Interviewer: What is the target, and where does the binder sit?

Designer: It is the flagellar biosynthesis repressor FlbT from Hyphomicrobiales, or possibly one domain of it. The site is a helical surface mixing hydrophobic and charged side chains. All structures and outcomes here are computed predictions, not laboratory measurements.

Interviewer: The target sequence is: MTLKVELKPGERIVIGRSVVTNGTSRTSLLIDGQDPVLRERDILRESEADTPAKRIAYAVQMMYLAGTADTVLPIYTELTRGALKAAPSMAPLVETMTNCVLTGQLYKAYREARKLIAHEASIFEHAERGAGLRADGADDGESA

The starting minibinder, 70 residues long, is: HVPPHVRRAYEKRKLDLMIAKLELQIKRYMLKMAGSPAAKKELVEVKKQLAEVIKQLAELIAAFRALEAQ

Modelled complex:
């Protein structure tokens, strides 16, 4: 698998078990291999996983970095069940993400988990606006 | 055009079946990985349960679509 990654000055990237820090200039990398690759800004820390979707994404991140879902699947199952009961609108994304997990497409599963976080954020935004005012009009457009 | 409470009941049952399907798919995967004689016996039952859930989900969706068409 070949990944193309552009790094800003000082940006860090995890490749497998190693951390690579970019120097003082923007750099473009082509990474061949089977090792997991994550930009530092895309890494969820345990302390940051404070919502249902972020906890799921943290679990999928653990799978991706470990190269296997097997030891994480019990926790993943509990997290996804709880998230679906709390926010049923997550179901299509959870289904796609789980298919990726069970077929070993762990990078793709992580990308789907990031989409789940974005979906959750939109739920929170609508809930806050609904609690104060009826939501209509100007903010129902989806941001790109 | 379906009354809101009927639509909500449908969506809840559909979600329950989707969660059951999800959990059975994961269980099937884990039993395949375990591979023991006990796991192989349980795998037969899980495959039957999964097929039943898929059938119930398809029947539920078809019944609701027929109701919407009225």
């Amino acid at each position: 698998m070949t990944l193309k990654v552009e790094l800003k000055p000082g940006e860090r990237i995890v490749i497998g078990r190693s951390v690579v820090t970019n120097g003082t200039s923007r750099t473009s990398l082509l990474i061949d291999g089977q090792d997991p690759v994550l930009r530092e800004r895309d890494i969820l820390r345990e302390s940051e996983a404070d919502t249902p979707a972020k906890r799921i994404a943290y679990a999928v991140q653990m799978m991706y970095l470990a190269g296997t879902a097997d030891t994480v699947l019990p926790i993943y199952t509990e997290l996804t069940r709880g998230a679906l009961k709390a926010a049923p609108s997550m179901a299509p994304l959870v289904e796609t993400m789980t298919n990726c997990v069970l077929t070993g497409q762990l990078y793709k599963a992580y990308r789907e988990a990031r989409k789940l976080i974005a979906h959750e954020a939109s739920i929170f935004e609508h809930a806050e606006r609904g609690a104060g005012l009826r939501a209509d009009g100007a903010d129902d457009g989806e941001s790109a | 055009h379906v009354p809101p409470h009927v639509r909500r009941a449908y969506e809840k049952r559909k979600l329950d079946l989707m969660i059951a399907k999800l959990e059975l798919q994961i269980k099937r995967y884990m039993l395949k990985m375990a591979g023991s004689p006990a796991a192989k016996k349980e795998l037969v039952e899980v495959k039957k349960q999964l097929a039943e859930v898929i059938k119930q989900l398809a029947e539920l969706i078809a019944a609701f679509r027929a109701l919407e068409a009225q």

Is leucine in place of the binder's Glu23 an upgrade?

Designer: No, a large predicted downgrade. Glu23, on the binder's first helix, forms a salt bridge with the target's Arg81. Leucine has no charge to offer, which may be why this design finds no reliable placement.

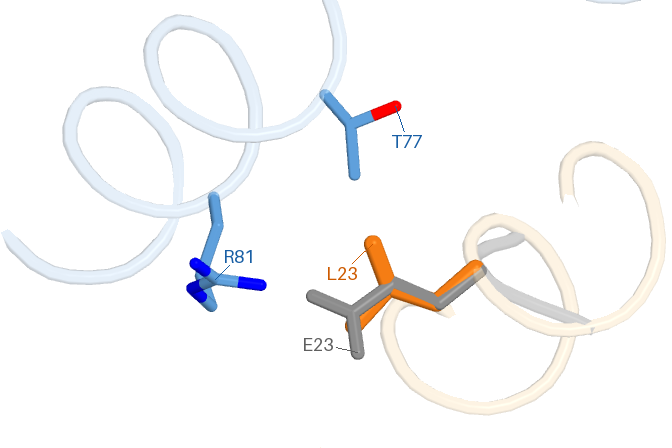
Leucine (orange) in place of Glu23 (gray), overlaid on the earlier pose, with target Thr77 and Arg81 in blue. These views use one predicted model apiece and draw its polar contacts as dashes; the discussion ignores those that don't recur across predictions.

Interviewer: With lysine in place of Leu22, does it bind less or more avidly than the start?

Designer: Far less avidly, by prediction. Leu22, also on the first helix, rests against the target's Thr98. With lysine the binding mode is uncertain, perhaps because a charge is costly to bury there.

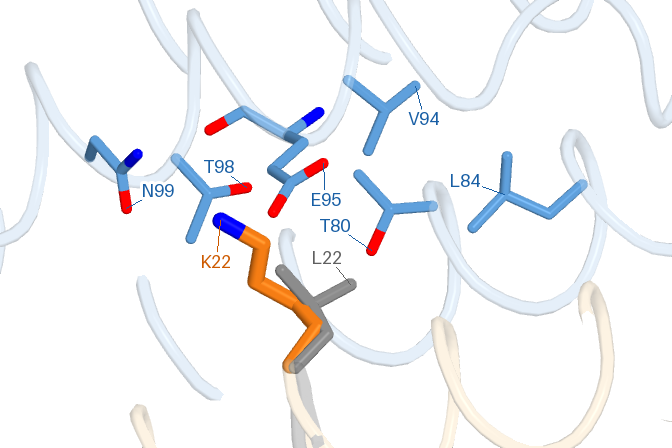
Lysine in place of Leu22, overlaid on the earlier pose, near target Leu84, Val94, Glu95 and Thr98.

Interviewer: Could phenylalanine in place of Met30 weaken the interaction?

Designer: Yes, it is expected to weaken it greatly. Further along that helix, Met30 lies against the target's Leu73 and Pro74. The variant has no convincing fit; a rigid ring may not settle where flexible methionine does.

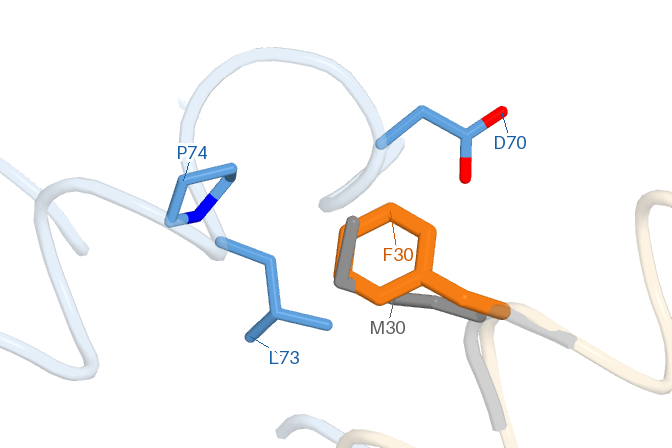
Phenylalanine in place of Met30, with target Asp70, Leu73 and Pro74.

Interviewer: True or false: glutamate in place of Arg28 makes binding less tight.

Designer: True, it is predicted to bind less tightly, and its placement becomes uncertain. Arg28 is on the first helix but has no lasting contact with the target, so the contacts don't explain this.

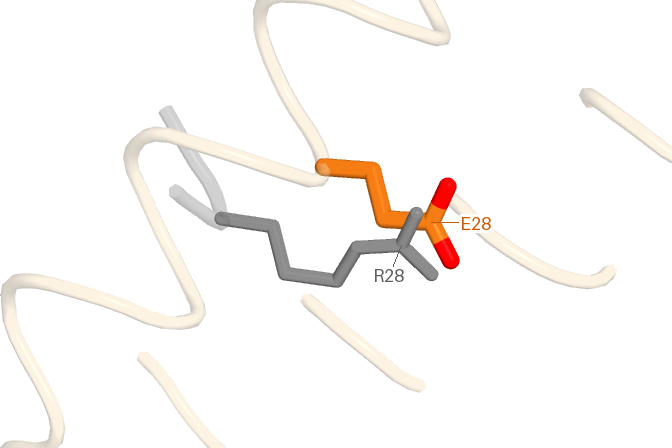
Glutamate in place of Arg28, with no target residue near enough to show.

Interviewer: How does aspartate in place of Glu23 affect the thermodynamic favorability of binding?

Designer: It goes down sharply in the prediction, leaving no dependable pose. Aspartate keeps the charge but is one carbon shorter, suggesting that the bridge to the target's Arg81 also needs reach.

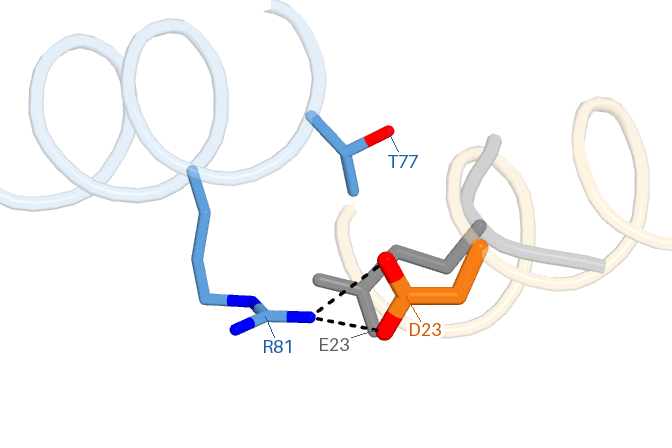
Aspartate in place of Glu23, with target Thr77 and Arg81.

Interviewer: Which direction does binding move with lysine in place of Met33?

Designer: Upward, by a large predicted margin. Met33, late in the first helix, only grazes the target's Asp70. Lysine forms a salt bridge with it, the likely source of the gain. This becomes the best design so far, and later replacements build on it.

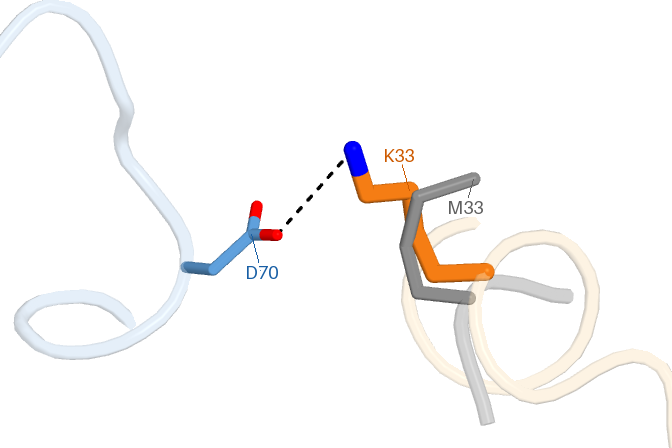
Lysine in place of Met33, with target Asp70.

Interviewer: Is glutamate in place of Ile54 an upgrade?

Designer: No, more of a predicted sidegrade. Neither residue engages the target from this spot on the second helix. The binder's Ile26 picks up contact with the target's Thr98, to no evident benefit, so Ile54 stays.

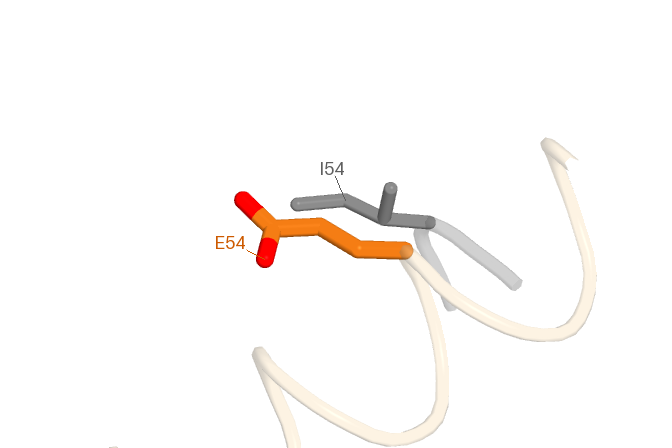
Glutamate in place of Ile54, with no target residue near enough to show.

Interviewer: With serine in place of Glu23, is binding less or more avid than in the best design so far?

Designer: Much less avid, as modelled. Glutamate here leans on the target's Thr77 as well as pairing with Arg81. Serine, short and neutral, only brushes both.

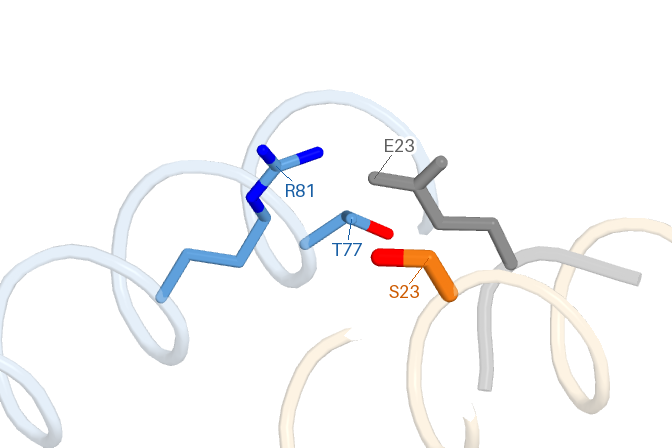
Serine in place of Glu23, with target Thr77 and Arg81.

Interviewer: Could arginine in place of Ile26 weaken the interaction?

Designer: Yes, severe weakening is predicted. Ile26, on the first helix, nestles among the target's Leu73, Tyr76, Thr77 and Leu102. That largely hydrophobic patch probably cannot house a long, charged side chain, and no clear binding mode emerges.

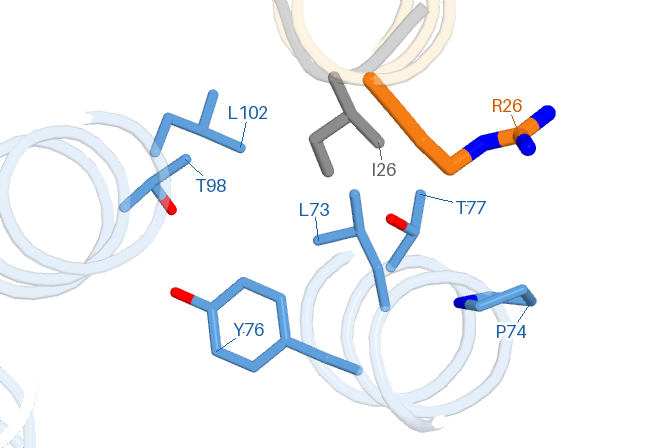
Arginine in place of Ile26, near target Leu73, Tyr76, Thr77 and Leu102.

Interviewer: True or false: glycine in place of Lys33 loosens binding.

Designer: True, according to the prediction. Glycine loses the salt bridge to the target's Asp70 and makes no steady contact of its own. It also tends to destabilize helices.

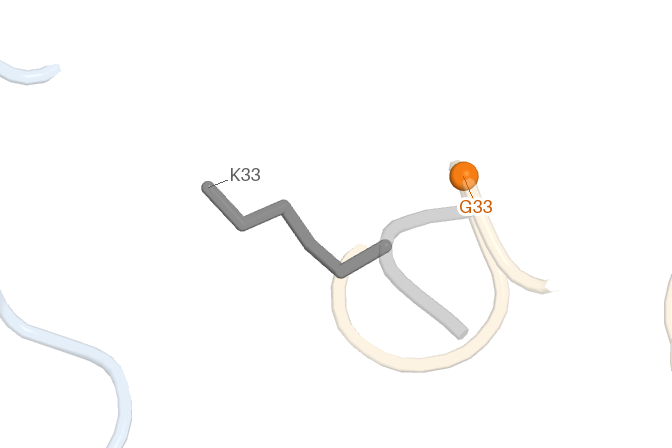
Glycine in place of Lys33, with the old binder overlaid on the new pose and no target residue near enough to show.

Interviewer: What does alanine in place of Ile19 do to the favorability of binding?

Designer: Predicted favorability goes down. Ile19, on the first helix, sits against the target's Arg81, Leu84 and Lys85. Alanine holds none of these contacts, presumably because its lone methyl group falls short.

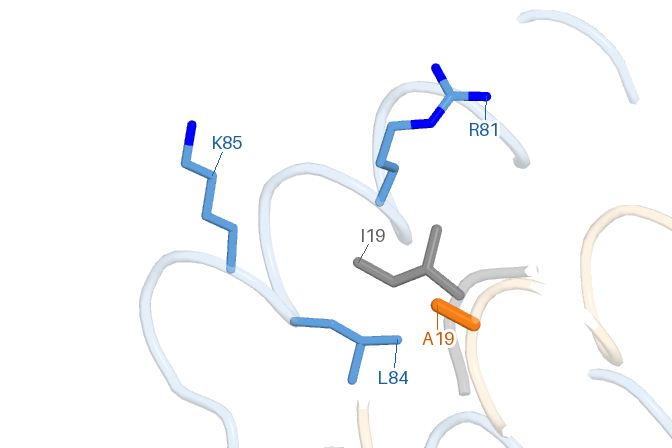
Alanine in place of Ile19, with target Arg81, Leu84 and Lys85.

Interviewer: Which way does binding move with isoleucine in place of Leu22?

Designer: Upward, as computed. Where leucine presses on the target's Thr98, isoleucine lightly touches Leu84, Val94 and Thr98, while the binder's Ile26 shifts from the target's Thr77 to Thr98. The different branching may let the helix seat better, though the contacts don't settle that. Ile22 joins Lys33 in the best design so far.

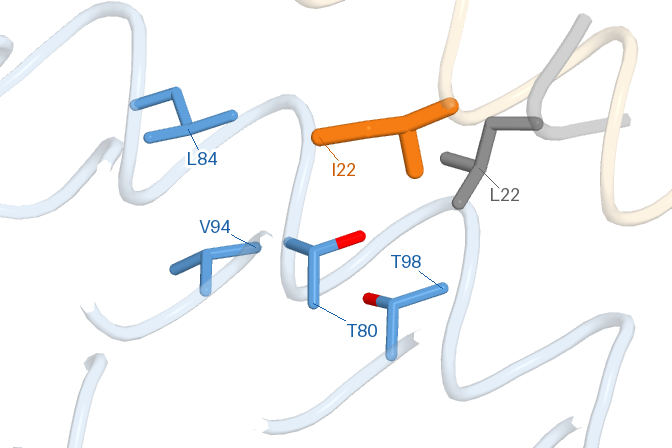
Isoleucine in place of Leu22, with target Thr80, Leu84, Val94 and Thr98.

Interviewer: Is tyrosine in place of Lys33 an upgrade?

Designer: No, a steep predicted downgrade, with no trustworthy placement. Tyrosine cannot form lysine's salt bridge to the target's Asp70, and its bulk may add to the cost.

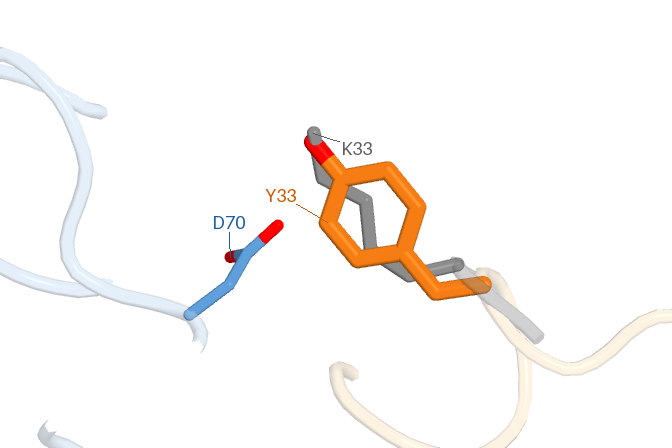
Tyrosine in place of Lys33, with target Asp70.

Interviewer: With isoleucine in place of Met18, does it bind less or more avidly?

Designer: More avidly, by prediction. Met18, on the first helix, rests on the target's Ala91. Isoleucine keeps that contact and adds the target's Glu95, which the binder's Ile22 now meets too. This closer packing probably helps, and Ile18 is carried forward.

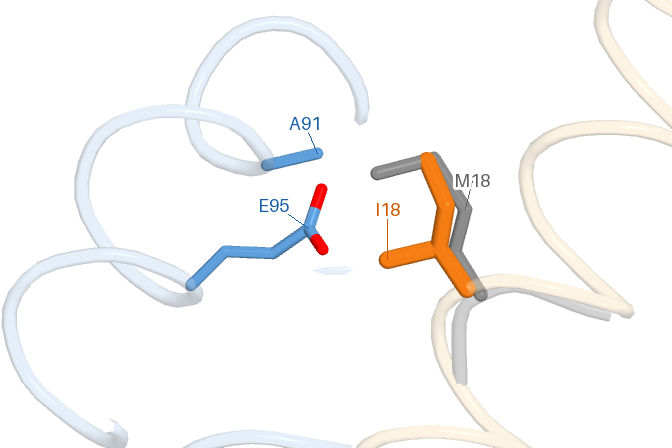
Isoleucine in place of Met18, with target Ala91 and Glu95.

Interviewer: Could arginine in place of Ile22 weaken the interaction?

Designer: Yes, a large loss is expected. Arginine trades isoleucine's contact with the target's Glu95 for one with Thr98 and a hydrogen bond to Thr80, while the binder's Ile18 loses the target's Ala91. As with lysine, a long, charged side chain seems to fit poorly here.

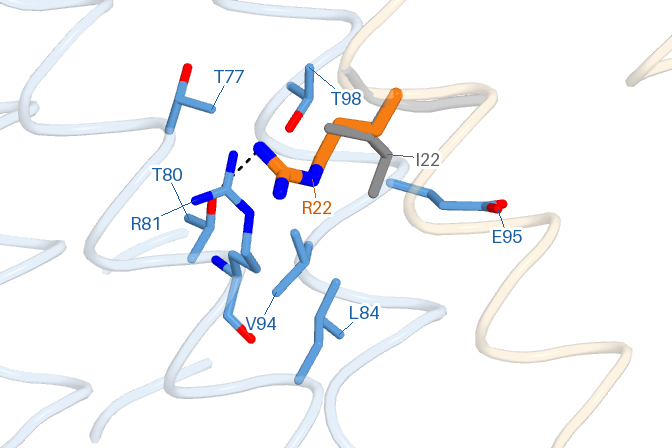
Arginine in place of Ile22, near target Thr80, Glu95 and Thr98.

Interviewer: True or false: histidine in place of Met30 makes binding less tight.

Designer: True, as modelled. Both residues lie against the target's Leu73, and the binder's Ile26 regains the target's Thr77, so the contacts don't explain the drop. A polar ring may simply suit leucine less than methionine does.

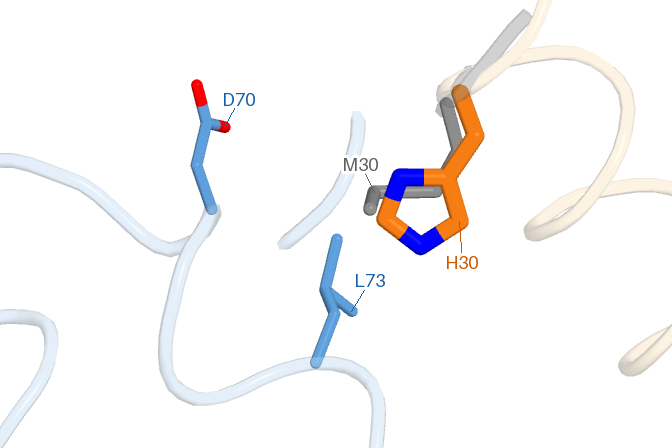
Histidine in place of Met30, with target Asp70 and Leu73.

Interviewer: How does lysine in place of Tyr29 affect the favorability of binding?

Designer: It falls sharply in the prediction. Tyr29, on the first helix, hydrogen-bonds to the target's Asp70 and lies across Asp70, Leu73 and Leu102. Lysine holds only Leu102, adding a hydrogen bond to its backbone. The binder's Ile26 gains the target's Thr77, while its Ile22 loses the target's Glu95. A slender chain apparently cannot replace the broad ring.

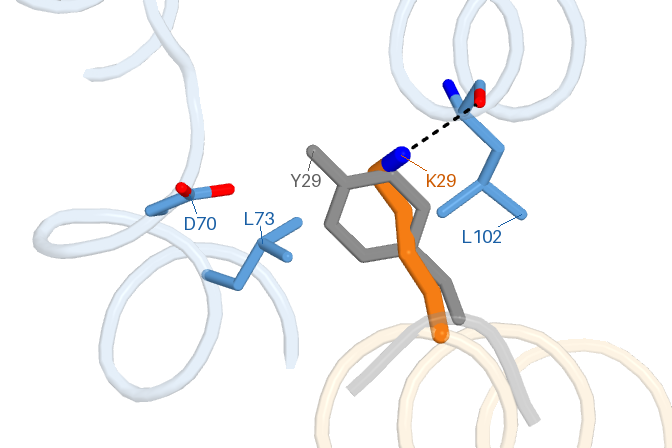
Lysine in place of Tyr29, with target Asp70, Leu73 and Leu102.

Interviewer: Which direction does binding move with arginine in place of Glu23?

Designer: Downward, by prediction. Arginine merely skims the target's Thr77 and Arg81, and exchanging a salt bridge for like charges is the probable cost. The binder's Ile19 and Ile26 gain the target's Arg81 and Thr77 respectively, while its Ile22 loses the target's Glu95.

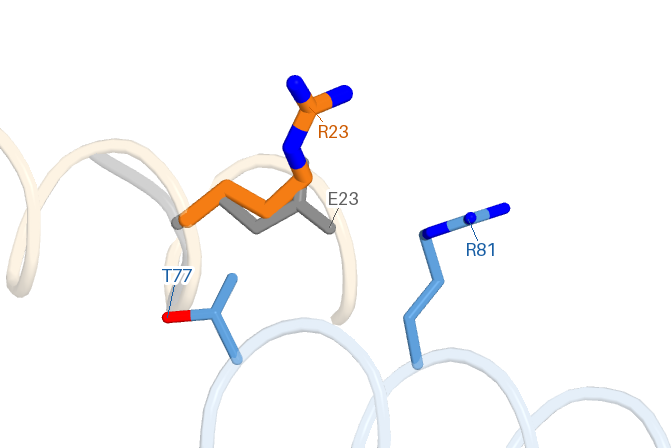
Arginine in place of Glu23, with target Thr77 and Arg81.

Interviewer: Is lysine in place of Arg65 an upgrade?

Designer: No, a predicted sidegrade. This second-helix position keeps its positive charge, and neither side chain consistently meets the target. Arg65 stays.

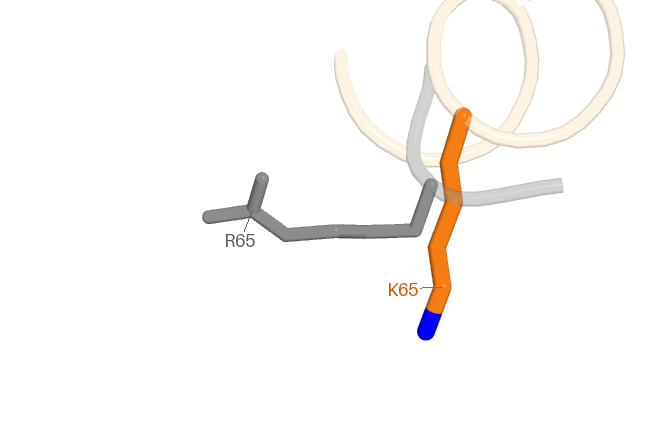
Lysine in place of Arg65, with no target residue near enough to show.

Interviewer: Which design ranks best overall?

Designer: The one carrying Ile18, Ile22 and Lys33. It is predicted to bind far better than the start, with a confidently modelled interface. Its sequence is: HVPPHVRRAYEKRKLDLIIAKIELQIKRYMLKKAGSPAAKKELVEVKKQLAEVIKQLAELIAAFRALEAQ

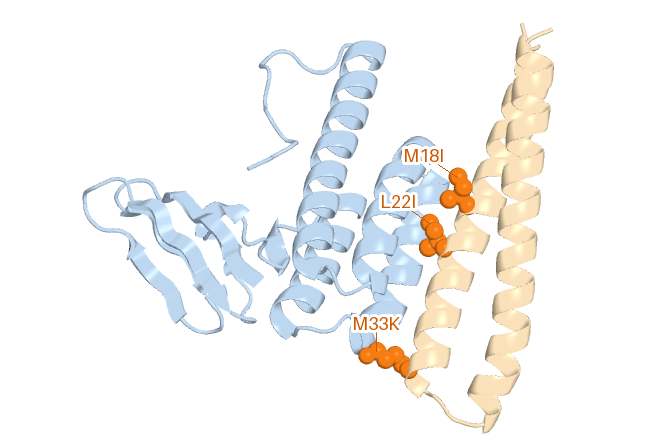
The final complex, with the target pale blue, the binder pale orange, and Ile18, Ile22 and Lys33 as orange spheres.

Interviewer: What does this target want from a binder?

Designer: The predictions favor one helix with a hydrophobic face and well-matched charges. Leu15, Ile18, Ile19, Ile22, Ile26 and Met30 supply the nonpolar packing, and Tyr29 adds a ring and a hydrogen bond. The binder's Glu23 and Lys33 pair with the target's Arg81 and Asp70. Its Lys21 bridges to the target's Glu95, though no replacement tests Lys21 or Leu15.

They disfavor long, positive side chains at binder positions 22, 26 and 29, rings at 30, alanine at 19, glutamate at 28 and loss of the charge at 33. At 23, no replacement tried matches glutamate, not even aspartate. The two replacements on the second helix make little predicted difference.